Student: The target is a bacterial BglG family transcriptional antiterminator: MVKNKTGVSLPEDEAGFIALHIVNAELNEEMPNIINITKVMQEILSIVKYHFKIEFSEESLHYYRFVTHLKFFAQRLFNGTHMESQDDFLLDTVKEKYHRTYECTKKIQTYIEREYEHKLTSDELLYLTIHIERVVKQA

The starting antibody Fv, numbered sequentially along each chain, is: VH: QVQLQESGPGLVKPSETLSLTCTVSGFSVTDYFLHWVRQAPGKGLEWLGVISLSGQPTYNTPFTSRLTISVDTSKNQFSLKLSSVTAADTAVYYCARLELTYFAHWGQGTLVTVSS VL: EIVLTQSPDFQSVTPKEKVTITCRASQSVGSKLHWYQQKPDQSPKLLIKHVSTLVSGIPSRFSGSGSGTDFTLTINSLEAEDAATYYCQQNNNYPRTFGQGTKLEIK

The predicted pose of the binder on its target:
Amino acid sequence: MVKNKTGVSLPEDEAGFIALHIVNAELNEEMPNIINITKVMQEILSIVKYHFKIEFSEESLHYYRFVTHLKFFAQRLFNGTHMESQDDFLLDTVKEKYHRTYECTKKIQTYIEREYEHKLTSDELLYLTIHIERVVKQA
Amino acid sequence: QVQLQESGPGLVKPSETLSLTCTVSGFSVTDYFLHWVRQAPGKGLEWLGVISLSGQPTYNTPFTSRLTISVDTSKNQFSLKLSSVTAADTAVYYCARLELTYFAHWGQGTLVTVSS
Amino acid sequence: EIVLTQSPDFQSVTPKEKVTITCRASQSVGSKLHWYQQKPDQSPKLLIKHVSTLVSGIPSRFSGSGSGTDFTLTINSLEAEDAATYYCQQNNNYPRTFGQGTKLEIK
Repeated sequence: MVKNKTGVSLPEDEAGFIALHIVNAELNEEMPNIINITKVMQEILSIVKYHFKIEFSEESLHYYRFVTHLKFFAQRLFNGTHMESQDDFLLDTVKEKYHRTYECTKKIQTYIEREYEHKLTSDELLYLTIHIERVVKQA
Repeated sequence: QVQLQESGPGLVKPSETLSLTCTVSGFSVTDYFLHWVRQAPGKGLEWLGVISLSGQPTYNTPFTSRLTISVDTSKNQFSLKLSSVTAADTAVYYCARLELTYFAHWGQGTLVTVSS
Repeated sequence: EIVLTQSPDFQSVTPKEKVTITCRASQSVGSKLHWYQQKPDQSPKLLIKHVSTLVSGIPSRFSGSGSGTDFTLTINSLEAEDAATYYCQQNNNYPRTFGQGTKLEIK
């Protein structure tokens, strides 16, 4: 149920504005995909926010680093170049150590499958889980 | 190298079941959403359905009662069955792999003719 | 279901001319609108993904534009090899749908 979305006004423009500024500042080649990249970044931020019941501090270095990593994730996603990694060992370790964060990553996987019909690779799942863990630990 | 190849009978009698197989290479059928599209001679492209990563299909509305899409992970294949065919089902049938909302990879297509 | 209506259905064109094909969606498809080229007896070939992104290996005379419900495929300086049928396709909603196609012939 999405009662939090209906009962609480979210600063959607602020999150999208910051993500777009970071994408524009760091990437030239991805101009045709900026809108898709921004939408994915915004949705991931929303999923993380609601999963952990947190607010992001726009002045936090950890938040800027996280948004930068989301940009690289979304950029790689839309290049269509990721294959399933044969090295699942690190992901299995991360699943056990950061179980709550991995559950958040699975929600992101469900979003990507629904909206883009794309299976996240082990490397993509690992990348998201590690960087979400870092940002939520500092929130 | 990504490849998709349709195979199956080119001629099917009316009221029978059309059955096609798409054999893929360069990827696993469990890793991608896989689609069937057809094209009647001289006509446009018509989306038939998709099978998800979990094996759950979604069919185009006119076909929900007649169409079955399934996957065989041991053979790295997915298939289409269309029951109770008529001459209107004569078409080139394509299997396709979707990437981030667009069809980047298509099979070469196979013509199926429904005729007595 | 989202209906994609292309215009024109058919056009006979002189080489070197600019060709414009439109695709109108019955409701918004966001950026999940793509263009394919199909030559006789061949599979469709992706030209433009996500409205305006040219696929690697496609000549720069092809471009796409639009937003929401109104989209355009443009061929600047048509070549003889561009004689084909062109389809728009949306992946925003189930069922996935194609436009009815636009056939281009060379005069």

Where do they meet?

Tutor: Mainly at target Glu113 through Lys119, where a helix runs into a loop, and at nearby Asn36, Leu77 and Phe78. Every structure and outcome here is a computed prediction, not a laboratory measurement.

Student: What does heavy His35→Arg/Thr101→Lys do? His35 hydrogen-bonds to target Glu117, and Thr101 rests against target Tyr116.

Tutor: The mutant ranks far lower than the start and has no reliable placement. Long, charged side chains may crowd the interface, but neither mutation can be blamed individually.

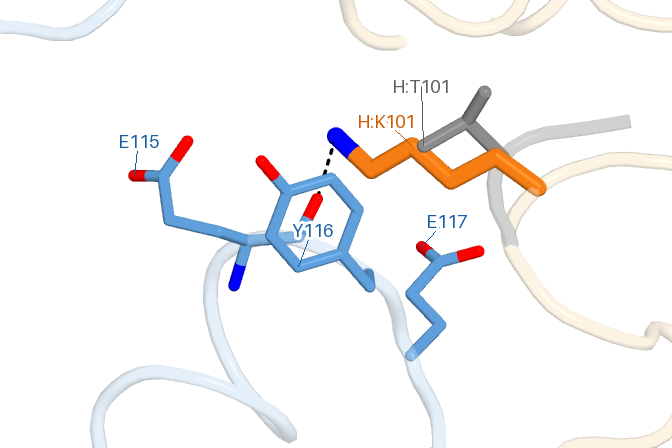
Heavy Thr101→Lys, with the old side chain gray, the new one orange, and target Glu115, Tyr116 and Glu117 blue. Here and below, any dashes link polar atoms that lie close in one sampled model; the text goes by what most predictions agree on, which may be fewer bonds.

Student: And light Lys49→Phe? This framework lysine only grazes target Phe78.

Tutor: It is predicted to be harmless, but brings no gain and is not kept. The phenylalanine finds no lasting contact, suggesting a peripheral position.

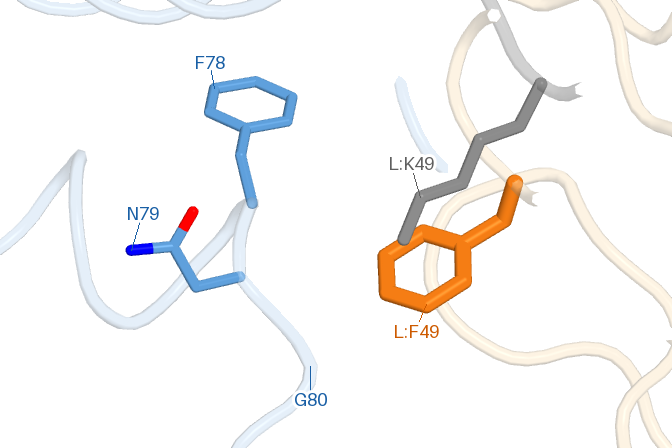
Light Lys49→Phe beside target Phe78, Asn79 and Gly80.

Student: What about heavy His35→Arg/Leu53→Lys? His35 bonds to target Glu117, while Leu53 lies against target Glu113 and Lys119.

Tutor: This is expected to be a much weaker binder than the start, and its position is uncertain. Both mutants containing Arg35 fare badly, so perhaps arginine fits poorly despite complementing the glutamate's charge, though neither isolates it.

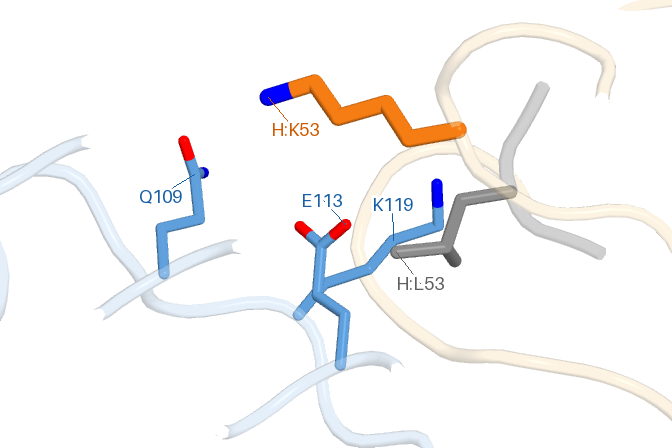
Heavy Leu53→Lys near target Gln109, Glu113 and Lys119.

Student: Heavy Leu100 touches target Leu77 and His118. How does Leu100→Trp fare?

Tutor: The predicted effect is strongly negative. No convincing complex emerges; the double ring may be too bulky for the space leucine occupies.

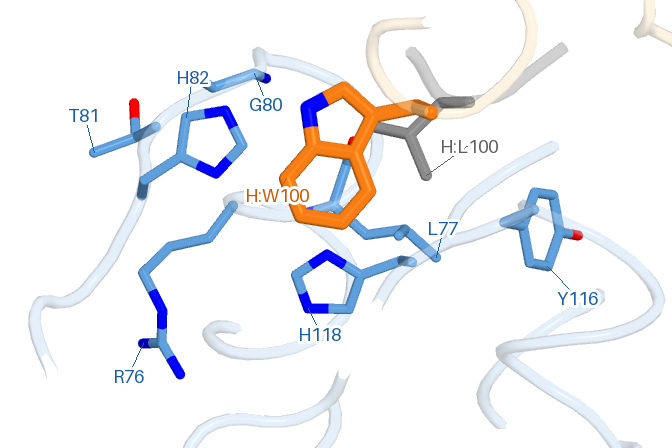
Heavy Leu100→Trp among target residues including Leu77, Tyr116 and His118.

Student: Light Arg96 forms a salt bridge with target Glu117. What happens with Arg96→Lys?

Tutor: It ranks about level with the start, which remains the running best. Lysine makes the same bridge, so either positive group seems to serve.

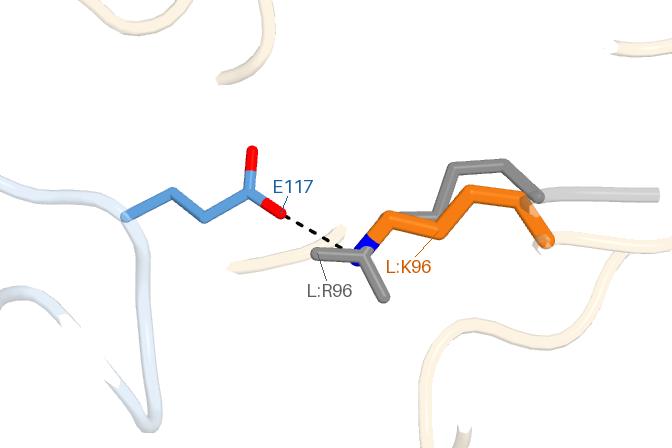
Light Arg96→Lys with target Glu117.

Student: And heavy Leu100→His, replacing the leucine against target Leu77 and His118?

Tutor: That is predicted to be very harmful, leaving no dependable contacts to inspect. A rigid, polar ring may substitute poorly for leucine's greasy, branched side chain.

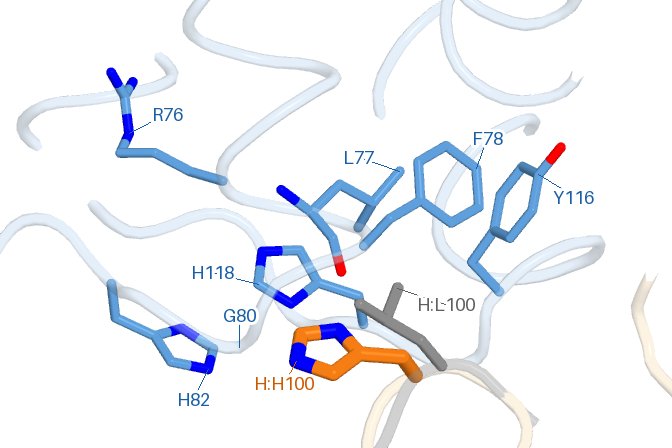
Heavy Leu100→His near target Leu77, Phe78, Tyr116 and His118.

Student: What of heavy Phe33→Tyr/Thr101→Tyr? Phe33 lies against target Glu113 and Glu117, and Thr101 against target Tyr116.

Tutor: The pair ranks far below the start, with no trustworthy docking arrangement. Both mutations add bulk at existing contacts, so either could cause crowding.

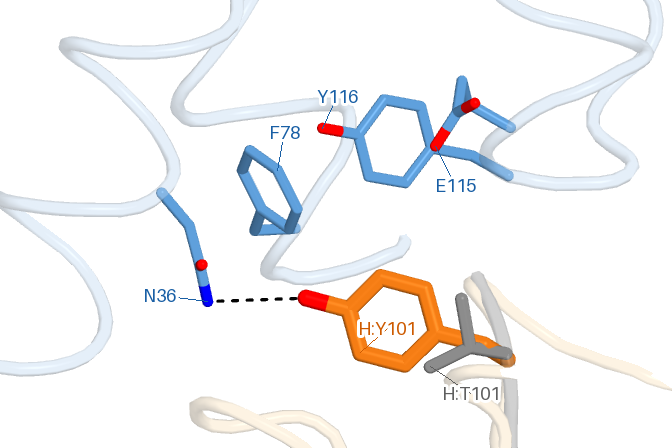
Heavy Thr101→Tyr with target Asn36, Phe78, Glu115 and Tyr116.

Student: How about heavy His35→Asn, at the hydrogen bond to target Glu117?

Tutor: The predicted effect is neutral, so the start stays. Asparagine makes no steady contact, and heavy Phe33 loses touch with target Glu113. The histidine's bond appears dispensable, perhaps because Glu117 has other partners.

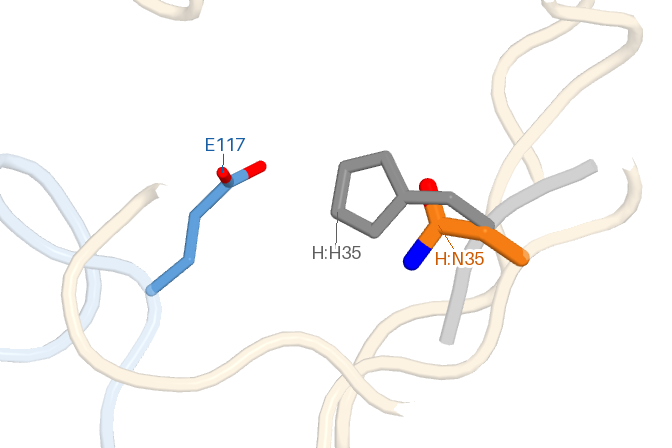
Heavy His35→Asn beside target Glu117.

Student: And heavy Leu53→Thr/Leu100→Asn? The first leucine meets target Glu113 and Lys119, the second target Leu77 and His118.

Tutor: This mutant is expected to be a weaker binder and cannot be placed confidently. Lost nonpolar packing is a plausible cause, though this pair alone cannot tell us where.

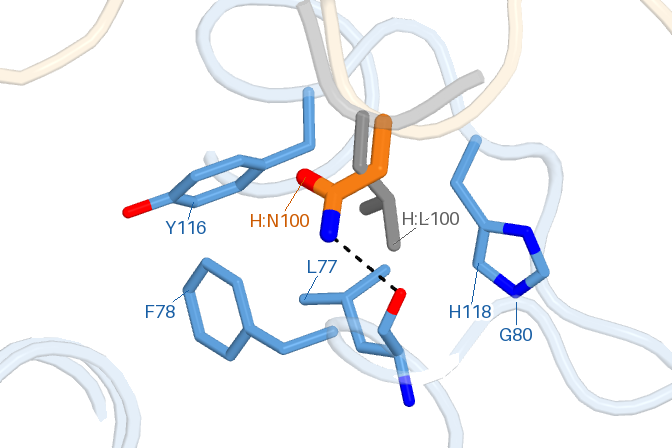
Heavy Leu100→Asn near target Leu77, Phe78, Tyr116 and His118.

Student: What does heavy Leu98→Val/Glu99→Thr do in CDR-H3? Leu98 touches target Glu117, while Glu99 has no consistent target partner.

Tutor: It ranks higher and becomes the running best. Val98 still touches Glu117, Thr99 has no steady contact, and light Tyr94 loses its hydrogen bond to Glu117, so the contacts do not explain the gain. Removing a negative charge near an acidic patch might help, but the mutations' effects cannot be separated.

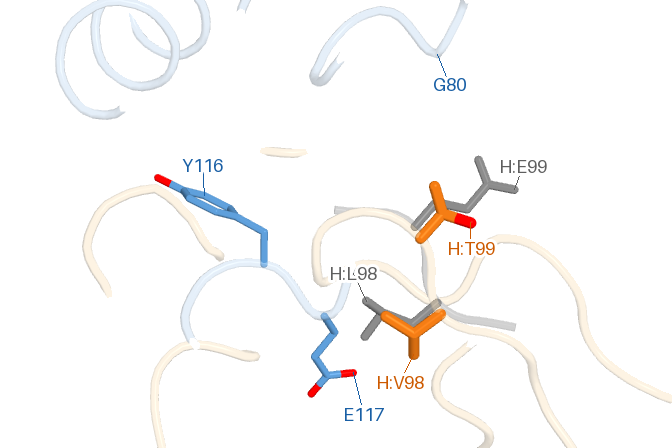
Heavy Leu98→Val/Glu99→Thr with target Gly80, Tyr116 and Glu117.

Student: On that background, what about heavy Pro57→Thr/Leu100→Asn? Pro57 has no stable contact, and Leu100 now nestles against target Leu77, Phe78, Tyr116 and His118.

Tutor: The pair is predicted to be harmful and is dropped. Thr57 remains unengaged. Asn100 touches Leu77, hydrogen-bonds to its backbone and makes a backbone-to-backbone bond with Tyr116, but the packing against the three rings is gone. The polar bonds probably fail to repay that loss.

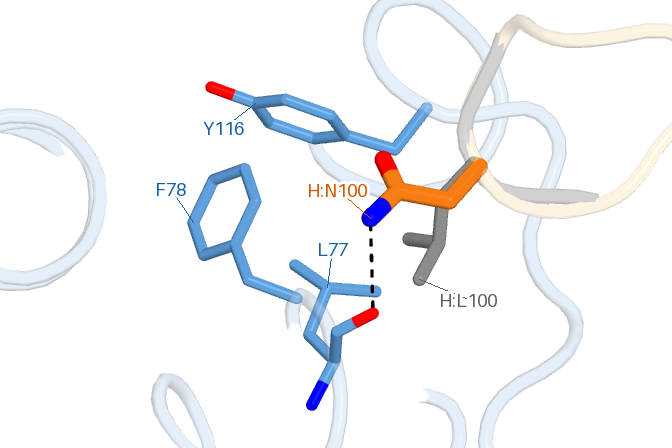
Heavy Leu100→Asn, with the old binder overlaid on the new pose, beside target Leu77, Phe78 and Tyr116.

Student: Light Asn91, in CDR-L3, hydrogen-bonds to target Glu117. What comes of Asn91→His?

Tutor: It is predicted to be helpful and joins the running best. Histidine keeps the bond and also presses against Glu117, although heavy Leu100 stops packing against target Tyr116. The ring likely adds contact surface while still satisfying the carboxylate.

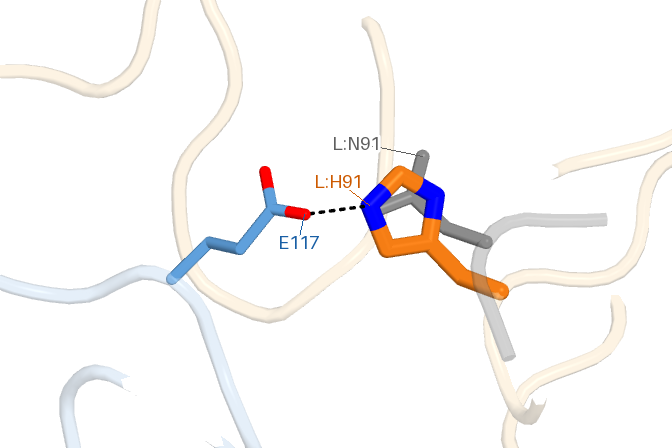
Light Asn91→His beside target Glu117.

Student: And heavy Asp31→Tyr/Leu100→Trp? Asp31 touches and salt-bridges target Lys119. Leu100 meets target Leu77, Phe78 and His118, with a backbone bond to Tyr116.

Tutor: It ranks lower than the running best, which stands. The antibody shifts: Tyr31 touches target His82 and Thr121 and bonds through its backbone to His118 and Lys119, while Trp100 contacts target Asn36, Val40, Leu77, Phe78 and Tyr116. Heavy Tyr32 and Phe33 gain contacts too. However, the salt bridge disappears, as do heavy Leu53's packing against target Glu113 and the bonds from heavy Thr99 and Thr101 to target His118 and Tyr116. Accommodating the larger rings seems to cost more than the new contacts return.

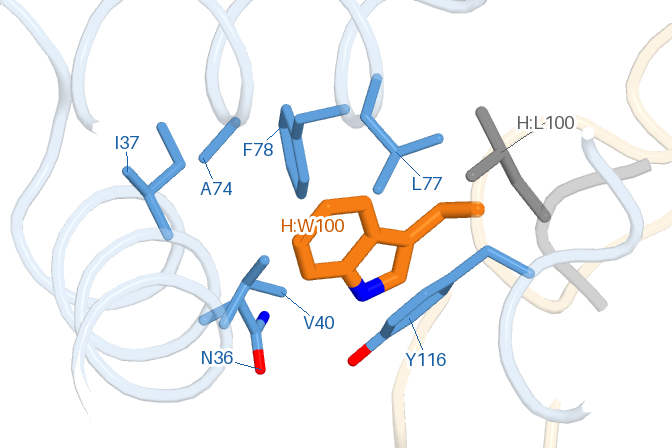
Heavy Leu100→Trp among target Asn36, Val40, Leu77, Phe78 and Tyr116.

Student: What about heavy Leu53→Thr alone, where leucine lies against target Glu113 and Lys119?

Tutor: The ranking is essentially unchanged, so leucine stays. Threonine hydrogen-bonds to Glu113 and still touches Lys119. Heavy Thr30 gains a backbone bond to that lysine as heavy Asp31 stops packing against it. This apparently even trade points to Asn100 as the liability in Leu53→Thr/Leu100→Asn, although the background differs.

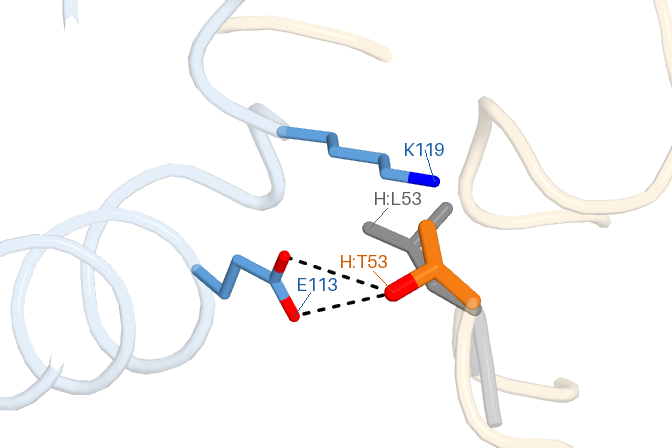
Heavy Leu53→Thr with target Glu113 and Lys119.

Student: Which design is best overall?

Tutor: The one carrying heavy Leu98→Val/Glu99→Thr and light Asn91→His. It ranks far higher than the start, with moderate confidence in its predicted interface: VH: QVQLQESGPGLVKPSETLSLTCTVSGFSVTDYFLHWVRQAPGKGLEWLGVISLSGQPTYNTPFTSRLTISVDTSKNQFSLKLSSVTAADTAVYYCARVTLTYFAHWGQGTLVTVSS VL: EIVLTQSPDFQSVTPKEKVTITCRASQSVGSKLHWYQQKPDQSPKLLIKHVSTLVSGIPSRFSGSGSGTDFTLTINSLEAEDAATYYCQQHNNYPRTFGQGTKLEIK

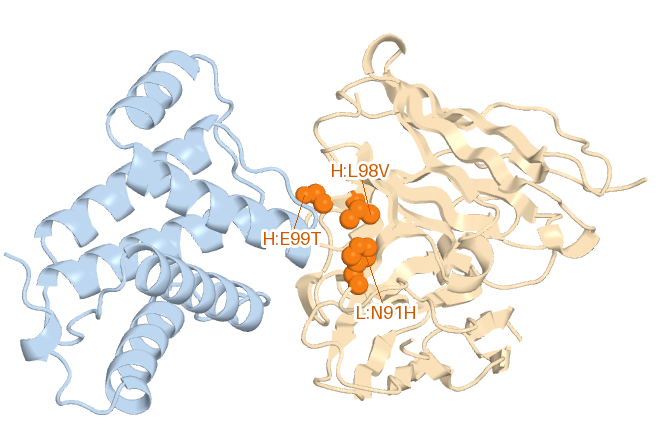
The final complex, with the target pale blue, the binder pale orange and the mutated side chains as orange spheres.

Student: So what does this target want from a binder?

Tutor: The predictions favor surrounding target Glu117 with a positive charge at light 96, a histidine that both bonds and packs at light 91, and nonpolar contact from heavy Phe33 and Val98, the latter paired with Thr99. At heavy 100 they favor leucine against target Leu77, Phe78 and His118. The best design also keeps salt bridges from heavy Asp31 to target Lys119 and light Lys32 to target Glu115.

They tolerate asparagine at heavy 35, threonine at heavy 53 and phenylalanine at light 49. They disfavor bulky or polar replacements at heavy 100 and, on evidence from paired mutations only, larger side chains at heavy 31, 33, 35 and 101.